# Mutating a nanobody against an ArsR-type helix-turn-helix protein

The target was an HTH arsR-type domain-containing protein from the unclassified Parcubacteria group.

Target sequence: MKYSEVERKYKALANRRRLEIINFLAKESKSTVGVIAEKMKLSFNATSRHLQVLKTSGFVESEQVGLEQYYFIADKNDIFIKHILSIL

Starting nanobody, numbered sequentially along the chain: QVQLQESGGGLVQPGGSLRLSCAASGLVSSIYAMGWFRQAPGKEREFVAMIPWRYSVADYADSVKGRFTISRDNGKNTVYLQMDSLKPEDTAVYYCAAQSRYTPNTEDEKKYSSWGQGTQVTVSS

Folding the sequences together gives this model.
Amino acid sequence: MKYSEVERKYKALANRRRLEIINFLAKESKSTVGVIAEKMKLSFNATSRHLQVLKTSGFVESEQVGLEQYYFIADKNDIFIKHILSIL
Amino acid sequence: QVQLQESGGGLVQPGGSLRLSCAASGLVSSIYAMGWFRQAPGKEREFVAMIPWRYSVADYADSVKGRFTISRDNGKNTVYLQMDSLKPEDTAVYYCAAQSRYTPNTEDEKKYSSWGQGTQVTVSS
């Protein structure tokens, strides 16, 4: 793993809201942007931006089902994910 | 197909209020979210607000936060825009629009598949 990739992953996790989203998805397995936004008490667009940062860094993936976009943890065995969830 | 019909526009004094309505008809089951855009003379159309059809969270343009409130009545297939503390710079044609699926760029007008014909809001100066 390159230094720049490791930096990007840590920067994605250095945000309270993104950590809360990761913890929520670990418990719920998957969820929609709307449900996440309601749970986080964030605007719809702000939630979408956080999810895009997490997706770009490889922590979450998405799947369209009907009109909804579901998000979920990309790899539950990811070393960054396991570490974060161990201390939350 | 979704058809959108705006109403509630008009002439109002600065500091006044208006409530816009947008009634949806046709294939309303295909609506993911509804929103409002506006276009002032000589300007590009700009995002105002949006609300997903099944969630309570909404988005607002910074210029209208705290003054405008978007809401919906799913029983009437209608979205409302309550506009308070109106200013002359709010003068524009207001367009209702609908999204047929989630998109991460909620302010991007290209992501709205259905549009109303617009309703004029004029705030006298």

All structures and binding effects described here were computed, not measured.

## 1. Y32N/R101P/T106D

In the starting binder, Y32 in CDR1 rested against target F44 and L67. In CDR3, R101 hydrogen-bonded to target Q64, and T106 leaned on target F44.

Predicted engagement of the target by the Y32N/R101P/T106D variant waned sharply, and the starting design remained the running best. No reliable pose emerged. Putting polar groups beside a phenyl ring may have been costly, and proline cannot donate arginine's hydrogen bond.

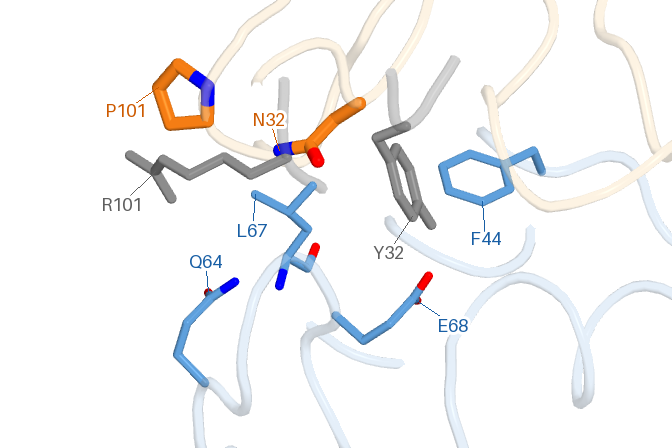
Y32N and R101P near target F44, Q64, L67 and E68, with old side chains gray, new ones orange and target residues blue. Each close-up shows one of several predicted models, with close polar atoms joined by dashes; the text follows the consensus of the predictions, so the two can differ.

## 2. S30G/R101K/T106W

Binder S30, in CDR1, only grazed target L67, while R101 and T106 met target Q64 and F44, respectively.

When S30G/R101K/T106W was introduced into the running best, predicted binding declined. W106 lay against target F44 and N45, and G30 stayed peripheral, but K101 merely brushed target Q64 and L67. Lysine kept the charge without the hydrogen bond, suggesting that arginine's reach and shape mattered.

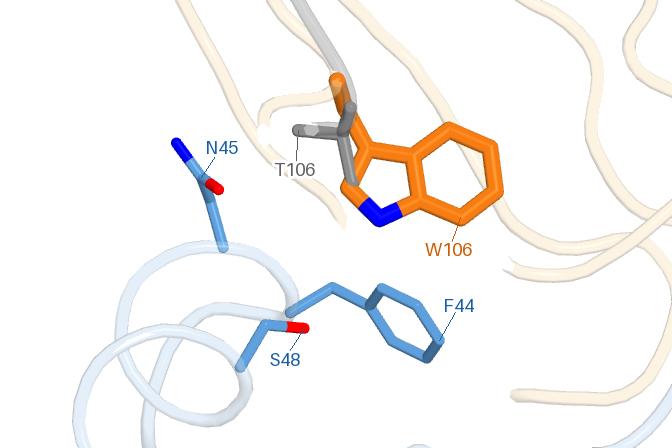
T106W beside target F44, N45 and S48.

## 3. Y32F/Y55F

Each mutation removed a tyrosine hydroxyl. Binder Y32 touched target F44 and L67. Y55, in CDR2, lay against target G34, V35, E38 and E68 and hydrogen-bonded to target T32 and E68.

From what the model said, Y32F/Y55F likely diminished binding. Both rings kept their neighbors, and F32 added target E68. However, position 55 lost its hydrogen bonds, as did the side chain of binder S56 with target E38. The missing hydroxyl at 55 was the likeliest cause.

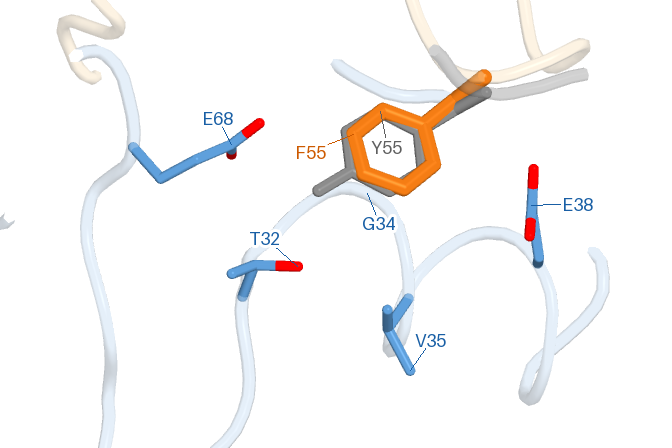
Y55F among target T32, G34, V35, E38 and E68.

## 4. S30G/I31L/S100I

Binder S30 and I31 in CDR1 and S100 in CDR3 all skimmed target L67.

Predicted binding went down with S30G/I31L/S100I. The replacements got no firmer hold on that leucine, and the backbone hydrogen bond between binder Y102 and target L67 disappeared. Changes at the rim may have nudged CDR3 out of position.

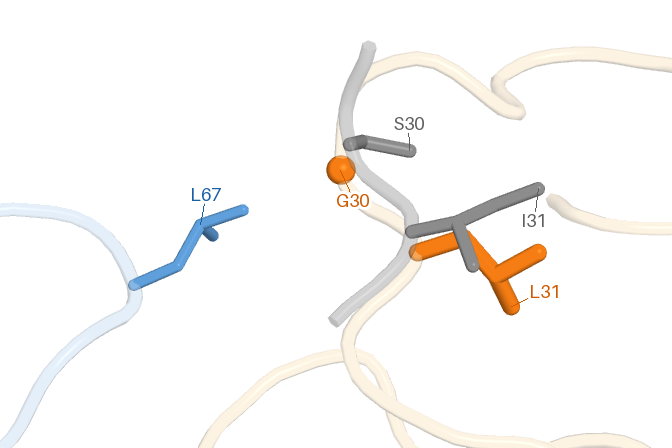
S30G and I31L near target L67.

## 5. Y32L/R54Y/P104Y

Binder Y32 contacted target F44 and L67, R54 in CDR2 formed a salt bridge with target E68, and P104 in CDR3 sat against target Q52.

Introducing Y32L/R54Y/P104Y gave much looser predicted binding. The model could not place this variant with confidence. Losing the charge pair, losing the ring at 32 or adding bulk at 104 could each have contributed.

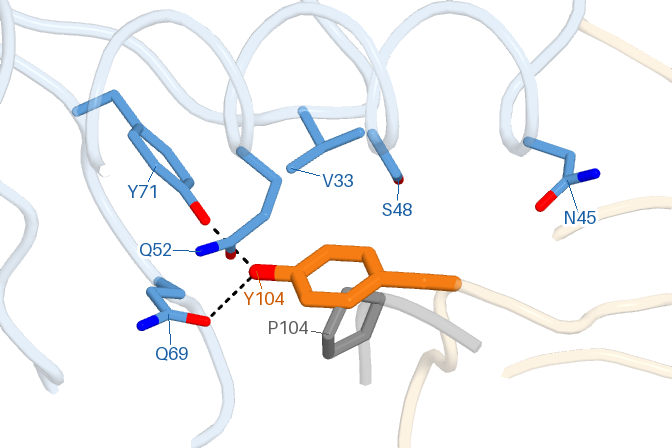
P104Y with target V33, N45, S48, Q52, Q69 and Y71.

## 6. R54Y/Y102M

Binder R54 paired with target E68. Y102, in CDR3, nestled among target V33, F44, S48 and Q69, hydrogen-bonding to target S48 and, backbone to backbone, to target L67.

Modelled engagement by the R54Y/Y102M variant fell steeply, leaving no dependable pose. Methionine offers neither a flat ring nor a hydroxyl, so it probably suited this partly polar site poorly, though the salt bridge was removed too.

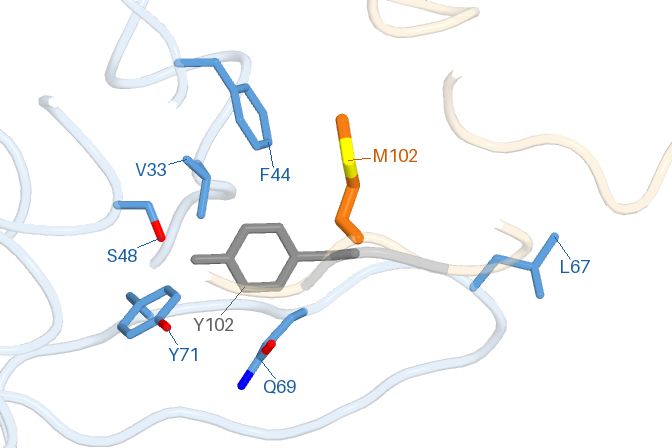
Y102M amid target V33, F44, S48, L67, Q69 and Y71.

## 7. M34V/T106V

Binder M34, in CDR1, had no lasting contact with the target, whereas T106 touched target F44.

When M34V/T106V was introduced, predicted binding improved, and this design became the running best. V106 now lay against target N45, binder D59 gained contact with target S43, and binder R101 with target L67. V34 stayed off the interface. Valine keeps threonine's shape without its hydroxyl, so the loops may simply have settled differently, but neither mutation could be credited alone.

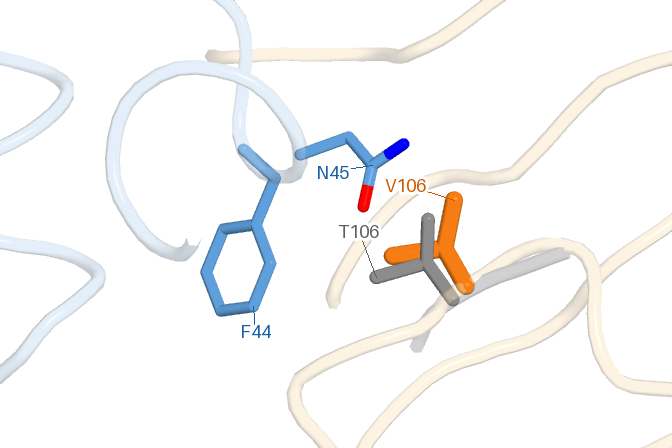
T106V next to target F44 and N45.

## 8. P52L/A58T/P104M

In the binder's CDR2, P52 rested on target F44, and A58 just reached target S43 and F44. Binder P104 by now only brushed target N45 and S48.

The model indicated that P52L/A58T/P104M likely enhanced binding, so all three were carried forward. L52 stayed on target F44, T58 formed a backbone-to-backbone hydrogen bond with it, and M104 reached target Q52. Binder V106 shifted from target N45 to F44. A closer fit around that phenylalanine plausibly outweighed the loss of binder S56's side-chain bond to target E38 and binder D59's contact with target S43.

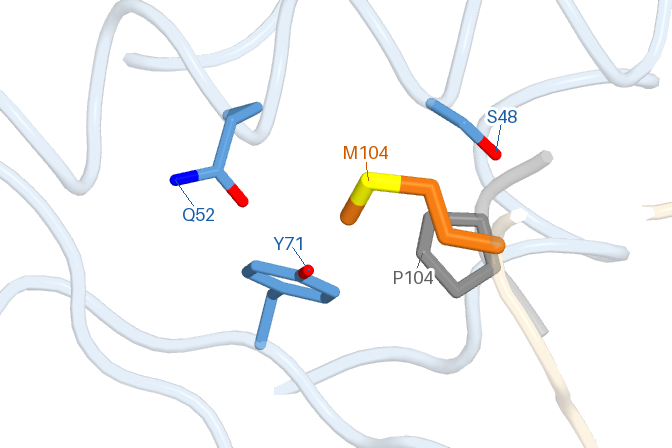
P104M near target S48, Q52 and Y71.

## 9. L52F/D59P/Y102I

Binder L52 touched target F44, and D59, in CDR2, lay against target N45 and hydrogen-bonded to its backbone. Binder Y102 contacted target V33, F44 and Q69 and bonded to the backbone of target L67.

Predicted binding went far down with L52F/D59P/Y102I, and no trustworthy pose was found. Proline lacks aspartate's hydrogen-bonding side chain, and branched isoleucine probably filled the tyrosine's site badly.

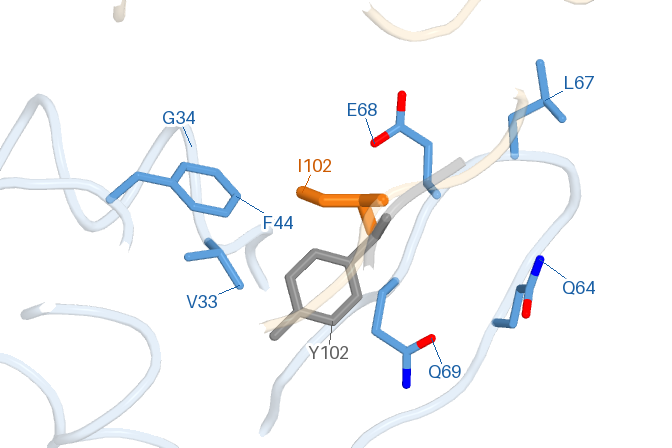
Y102I with target V33, G34, F44, Q64, L67, E68 and Q69.

## 10. R54I/Y55N/V57L

All three positions were in CDR2. Binder R54 now only grazed target L67, Y55 held its hydrogen bonds to target T32 and E68, and V57 fitted against target A37, E38 and F44.

With R54I/Y55N/V57L in place, the prediction was for much looser binding, with an uncertain pose. Asparagine was probably too short to stand in for tyrosine, and leucine may have been too long for the valine's niche.

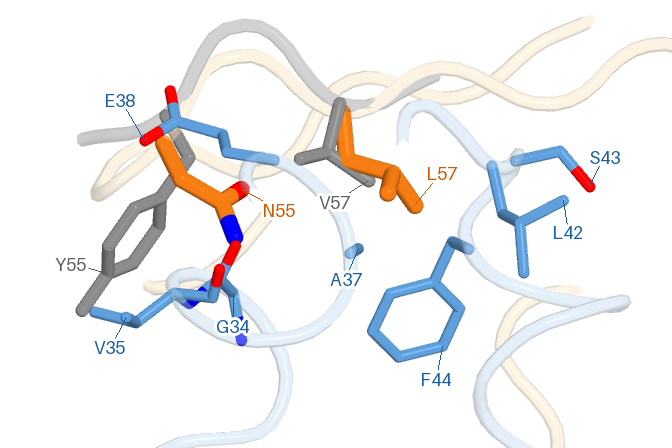
Y55N and V57L, laid onto the earlier design's pose, with target G34, V35, A37, E38, L42, S43 and F44.

## 11. Y32W/M50W/V57L

Binder Y32, M50 (in CDR2) and V57 all bordered target F44, and each mutation added bulk.

Predicted engagement by the Y32W/M50W/V57L variant dropped heavily. The model settled on no convincing arrangement. Three larger side chains may have overfilled the space that received the target's ring.

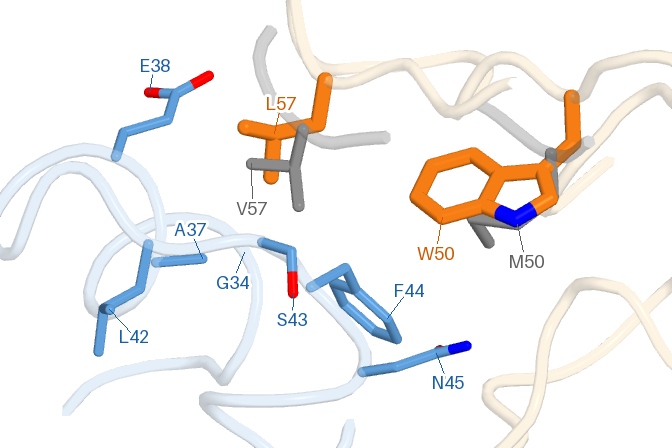
V57L and M50W near target G34, A37, E38, L42, S43, F44 and N45.

## 12. Y32K/S100V/R101T

Binder Y32 lay on target F44 and L67, S100 skimmed target L67, and R101 both touched and hydrogen-bonded to target Q64.

When Y32K/S100V/R101T entered the running best, predicted binding declined severely, without a reliable pose. Lysine brought a charge to a largely nonpolar patch, and threonine was likely too short to reach the glutamine.

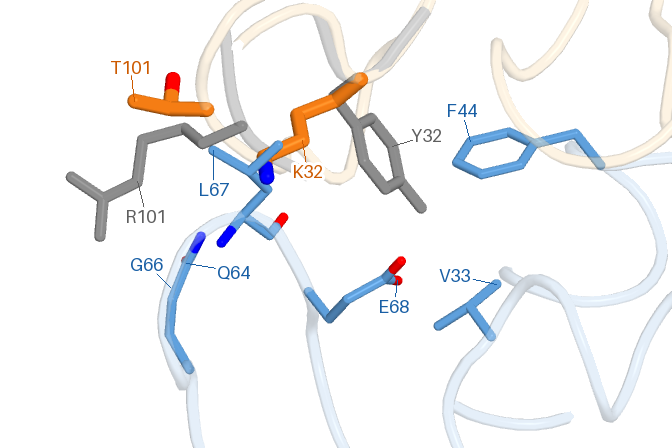
Y32K and R101T, laid onto the earlier design's pose, with target V33, F44, Q64, G66, L67 and E68.

## 13. S56R/Q99L/E109P

Binder S56, in CDR2, hydrogen-bonded through its backbone to target E38. Q99 and E109, in CDR3, made no persistent target contact.

According to the model, S56R/Q99L/E109P likely strengthened binding, and it became the running best. R56 kept the backbone bond, L99 and P109 remained off the interface, and binder M104 gained contact with target S48. These contacts explained little. No salt bridge appeared, though a more positive charge near the target's glutamates or a stiffer CDR3 might have helped.

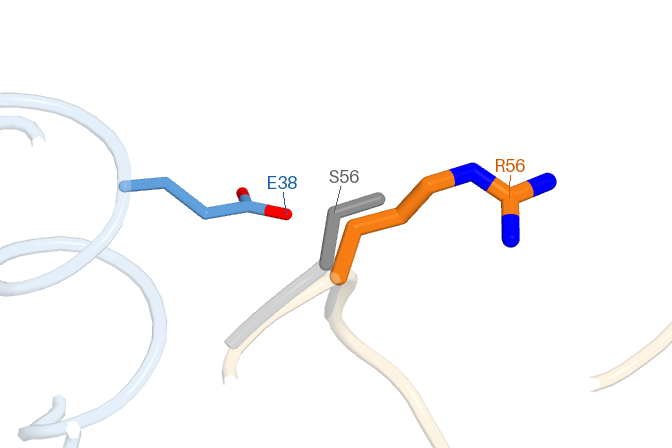
S56R beside target E38.

## 14. S30Y/L52F/E107K

Binder L52 sat on target F44. At the margins, binder S30 brushed target L67, and E107, in CDR3, brushed target N45.

Expected binding went down markedly with S30Y/L52F/E107K, and the pose was unresolved. Both designs containing L52F had fared this way, hinting that a rigid ring crowded target F44, although each carried other mutations.

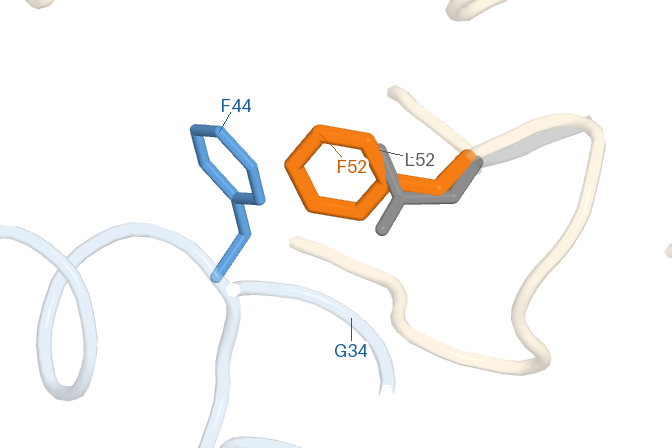
L52F, laid onto the earlier design's pose, near target G34 and F44.

## 15. Y32R/Y102L

Both binder tyrosines flanked target F44. Y32 also touched target L67 and E68, while Y102 touched target V33 and Q69 and hydrogen-bonded to target S48 and L67.

Introducing Y32R/Y102L led to far looser modelled binding and no credible pose. Like methionine and isoleucine before it, leucine at 102 supplied neither ring nor hydroxyl. Any attraction between binder R32 and target E68 apparently could not compensate.

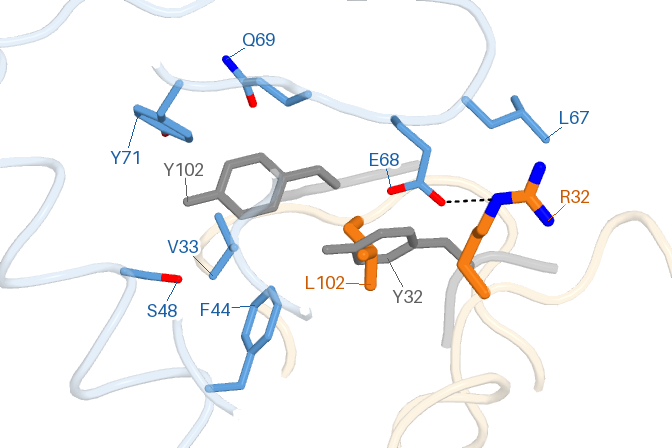
Y102L and Y32R with target V33, F44, S48, L67, E68, Q69 and Y71.

## 16. S30R/Y32H/M104L

Binder S30 grazed target L67, Y32 covered target F44, L67 and E68, and M104 lay along target S48 and Q52.

Computed engagement by the S30R/Y32H/M104L variant waned. H32 traded the tyrosine's packing for a hydrogen bond to the backbone of target L67, L104 scarcely reached target S48 and Q52, and R30 stayed marginal. Binder Y55 also lost its bond to target E68. The shorter side chains at 32 and 104 seemed to leave the interface less well filled.

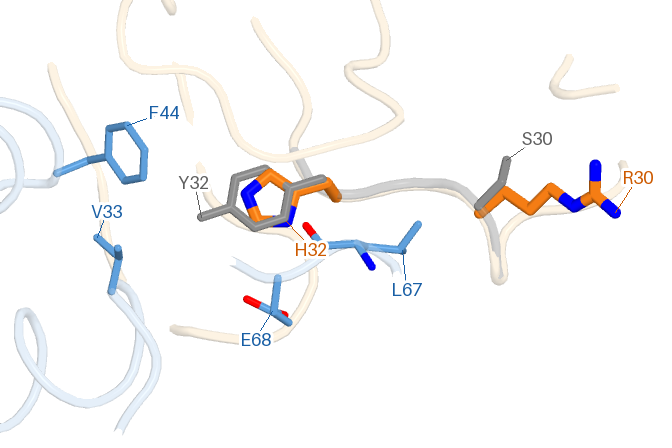
Y32H and S30R near target V33, F44, L67 and E68.

## 17. I31F/V57L

Binder I31 made glancing contact with target L67, and V57 was tucked against target A37, E38 and F44.

When I31F/V57L was added to the running best, predicted binding declined sharply. F31 remained peripheral, but L57 touched target G34, A37 and E38 and no longer F44. Binder T58 lost its backbone bond to target F44, and binder M104 left target S48. The longer leucine probably pushed CDR2 out of place, consistent with both earlier V57L designs.

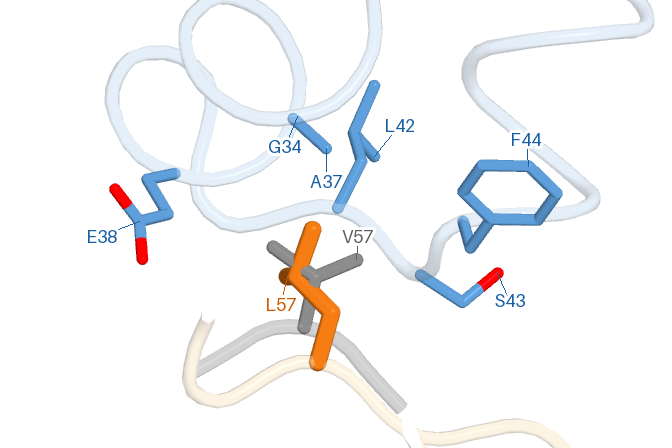
V57L among target G34, A37, E38, L42, S43 and F44.

## 18. Y32K/L52M/R101S

Binder Y32 and L52 both pressed on target F44, and R101 hydrogen-bonded to target Q64.

By the model's account, Y32K/L52M/R101S likely diminished binding greatly. No pose was well supported. As in design 12, a lysine at 32 came with a short residue at 101, probably sacrificing the same ring contact and hydrogen bond. The effect of L52M could not be separated.

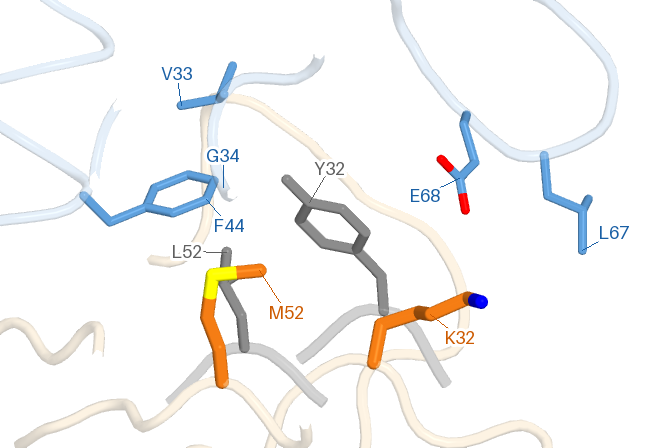
Y32K and L52M with target V33, G34, F44, L67 and E68.

## 19. S100K/E107D

In the binder's CDR3, S100 and E107 lightly touched target L67 and N45, respectively.

Predicted binding stayed about level with S100K/E107D, and the running best was retained. K100 still only skimmed target L67, and D107 had no sustained contact. Neither position seemed to contribute much directly.

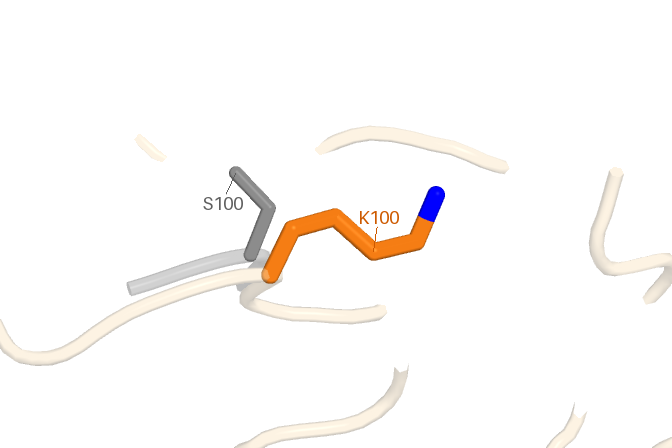
S100K, with no target residue close enough to be drawn.

## What the predictions favored

The overall best was design 13, which combined M34V/T106V, P52L/A58T/P104M and S56R/Q99L/E109P. It had a confidently modelled interface and was predicted to bind far better than the starting nanobody.

Final sequence: QVQLQESGGGLVQPGGSLRLSCAASGLVSSIYAVGWFRQAPGKEREFVAMILWRYRVTDYADSVKGRFTISRDNGKNTVYLQMDSLKPEDTAVYYCAALSRYTMNVEDPKKYSSWGQGTQVTVSS

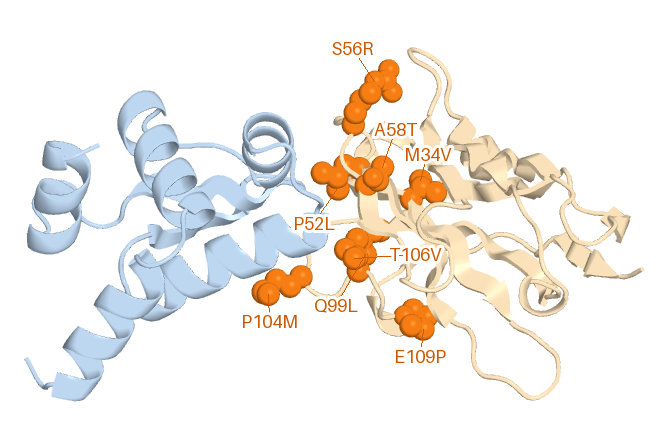
The whole final complex, with the target pale blue, the binder pale orange and side chains that differ from the start as orange spheres.

The predictions favored a snug, largely nonpolar enclosure for target F44, built from binder Y32, M50, L52, V57, Y102 and V106. Tyrosine was preferred at 32 and 102, compact valine at 57, and leucine over phenylalanine at 52.

Around that core, they favored well-placed hydrogen bonds: binder Y55 to target T32 and E68, Y102 to target S48 and L67, long R101 to target Q64, and D59 to target F44 and N45. The backbones of binder R56 and T58 held target E38 and F44, while a long, flexible methionine at binder 104 reached target S48 and Q52.

Mutations always came in groups, so individual preferences remained inferences. With that caveat, the predictions argued against adding bulk around target F44, replacing the binder's tyrosines at 32, 55 and 102, or shortening its arginine at 101.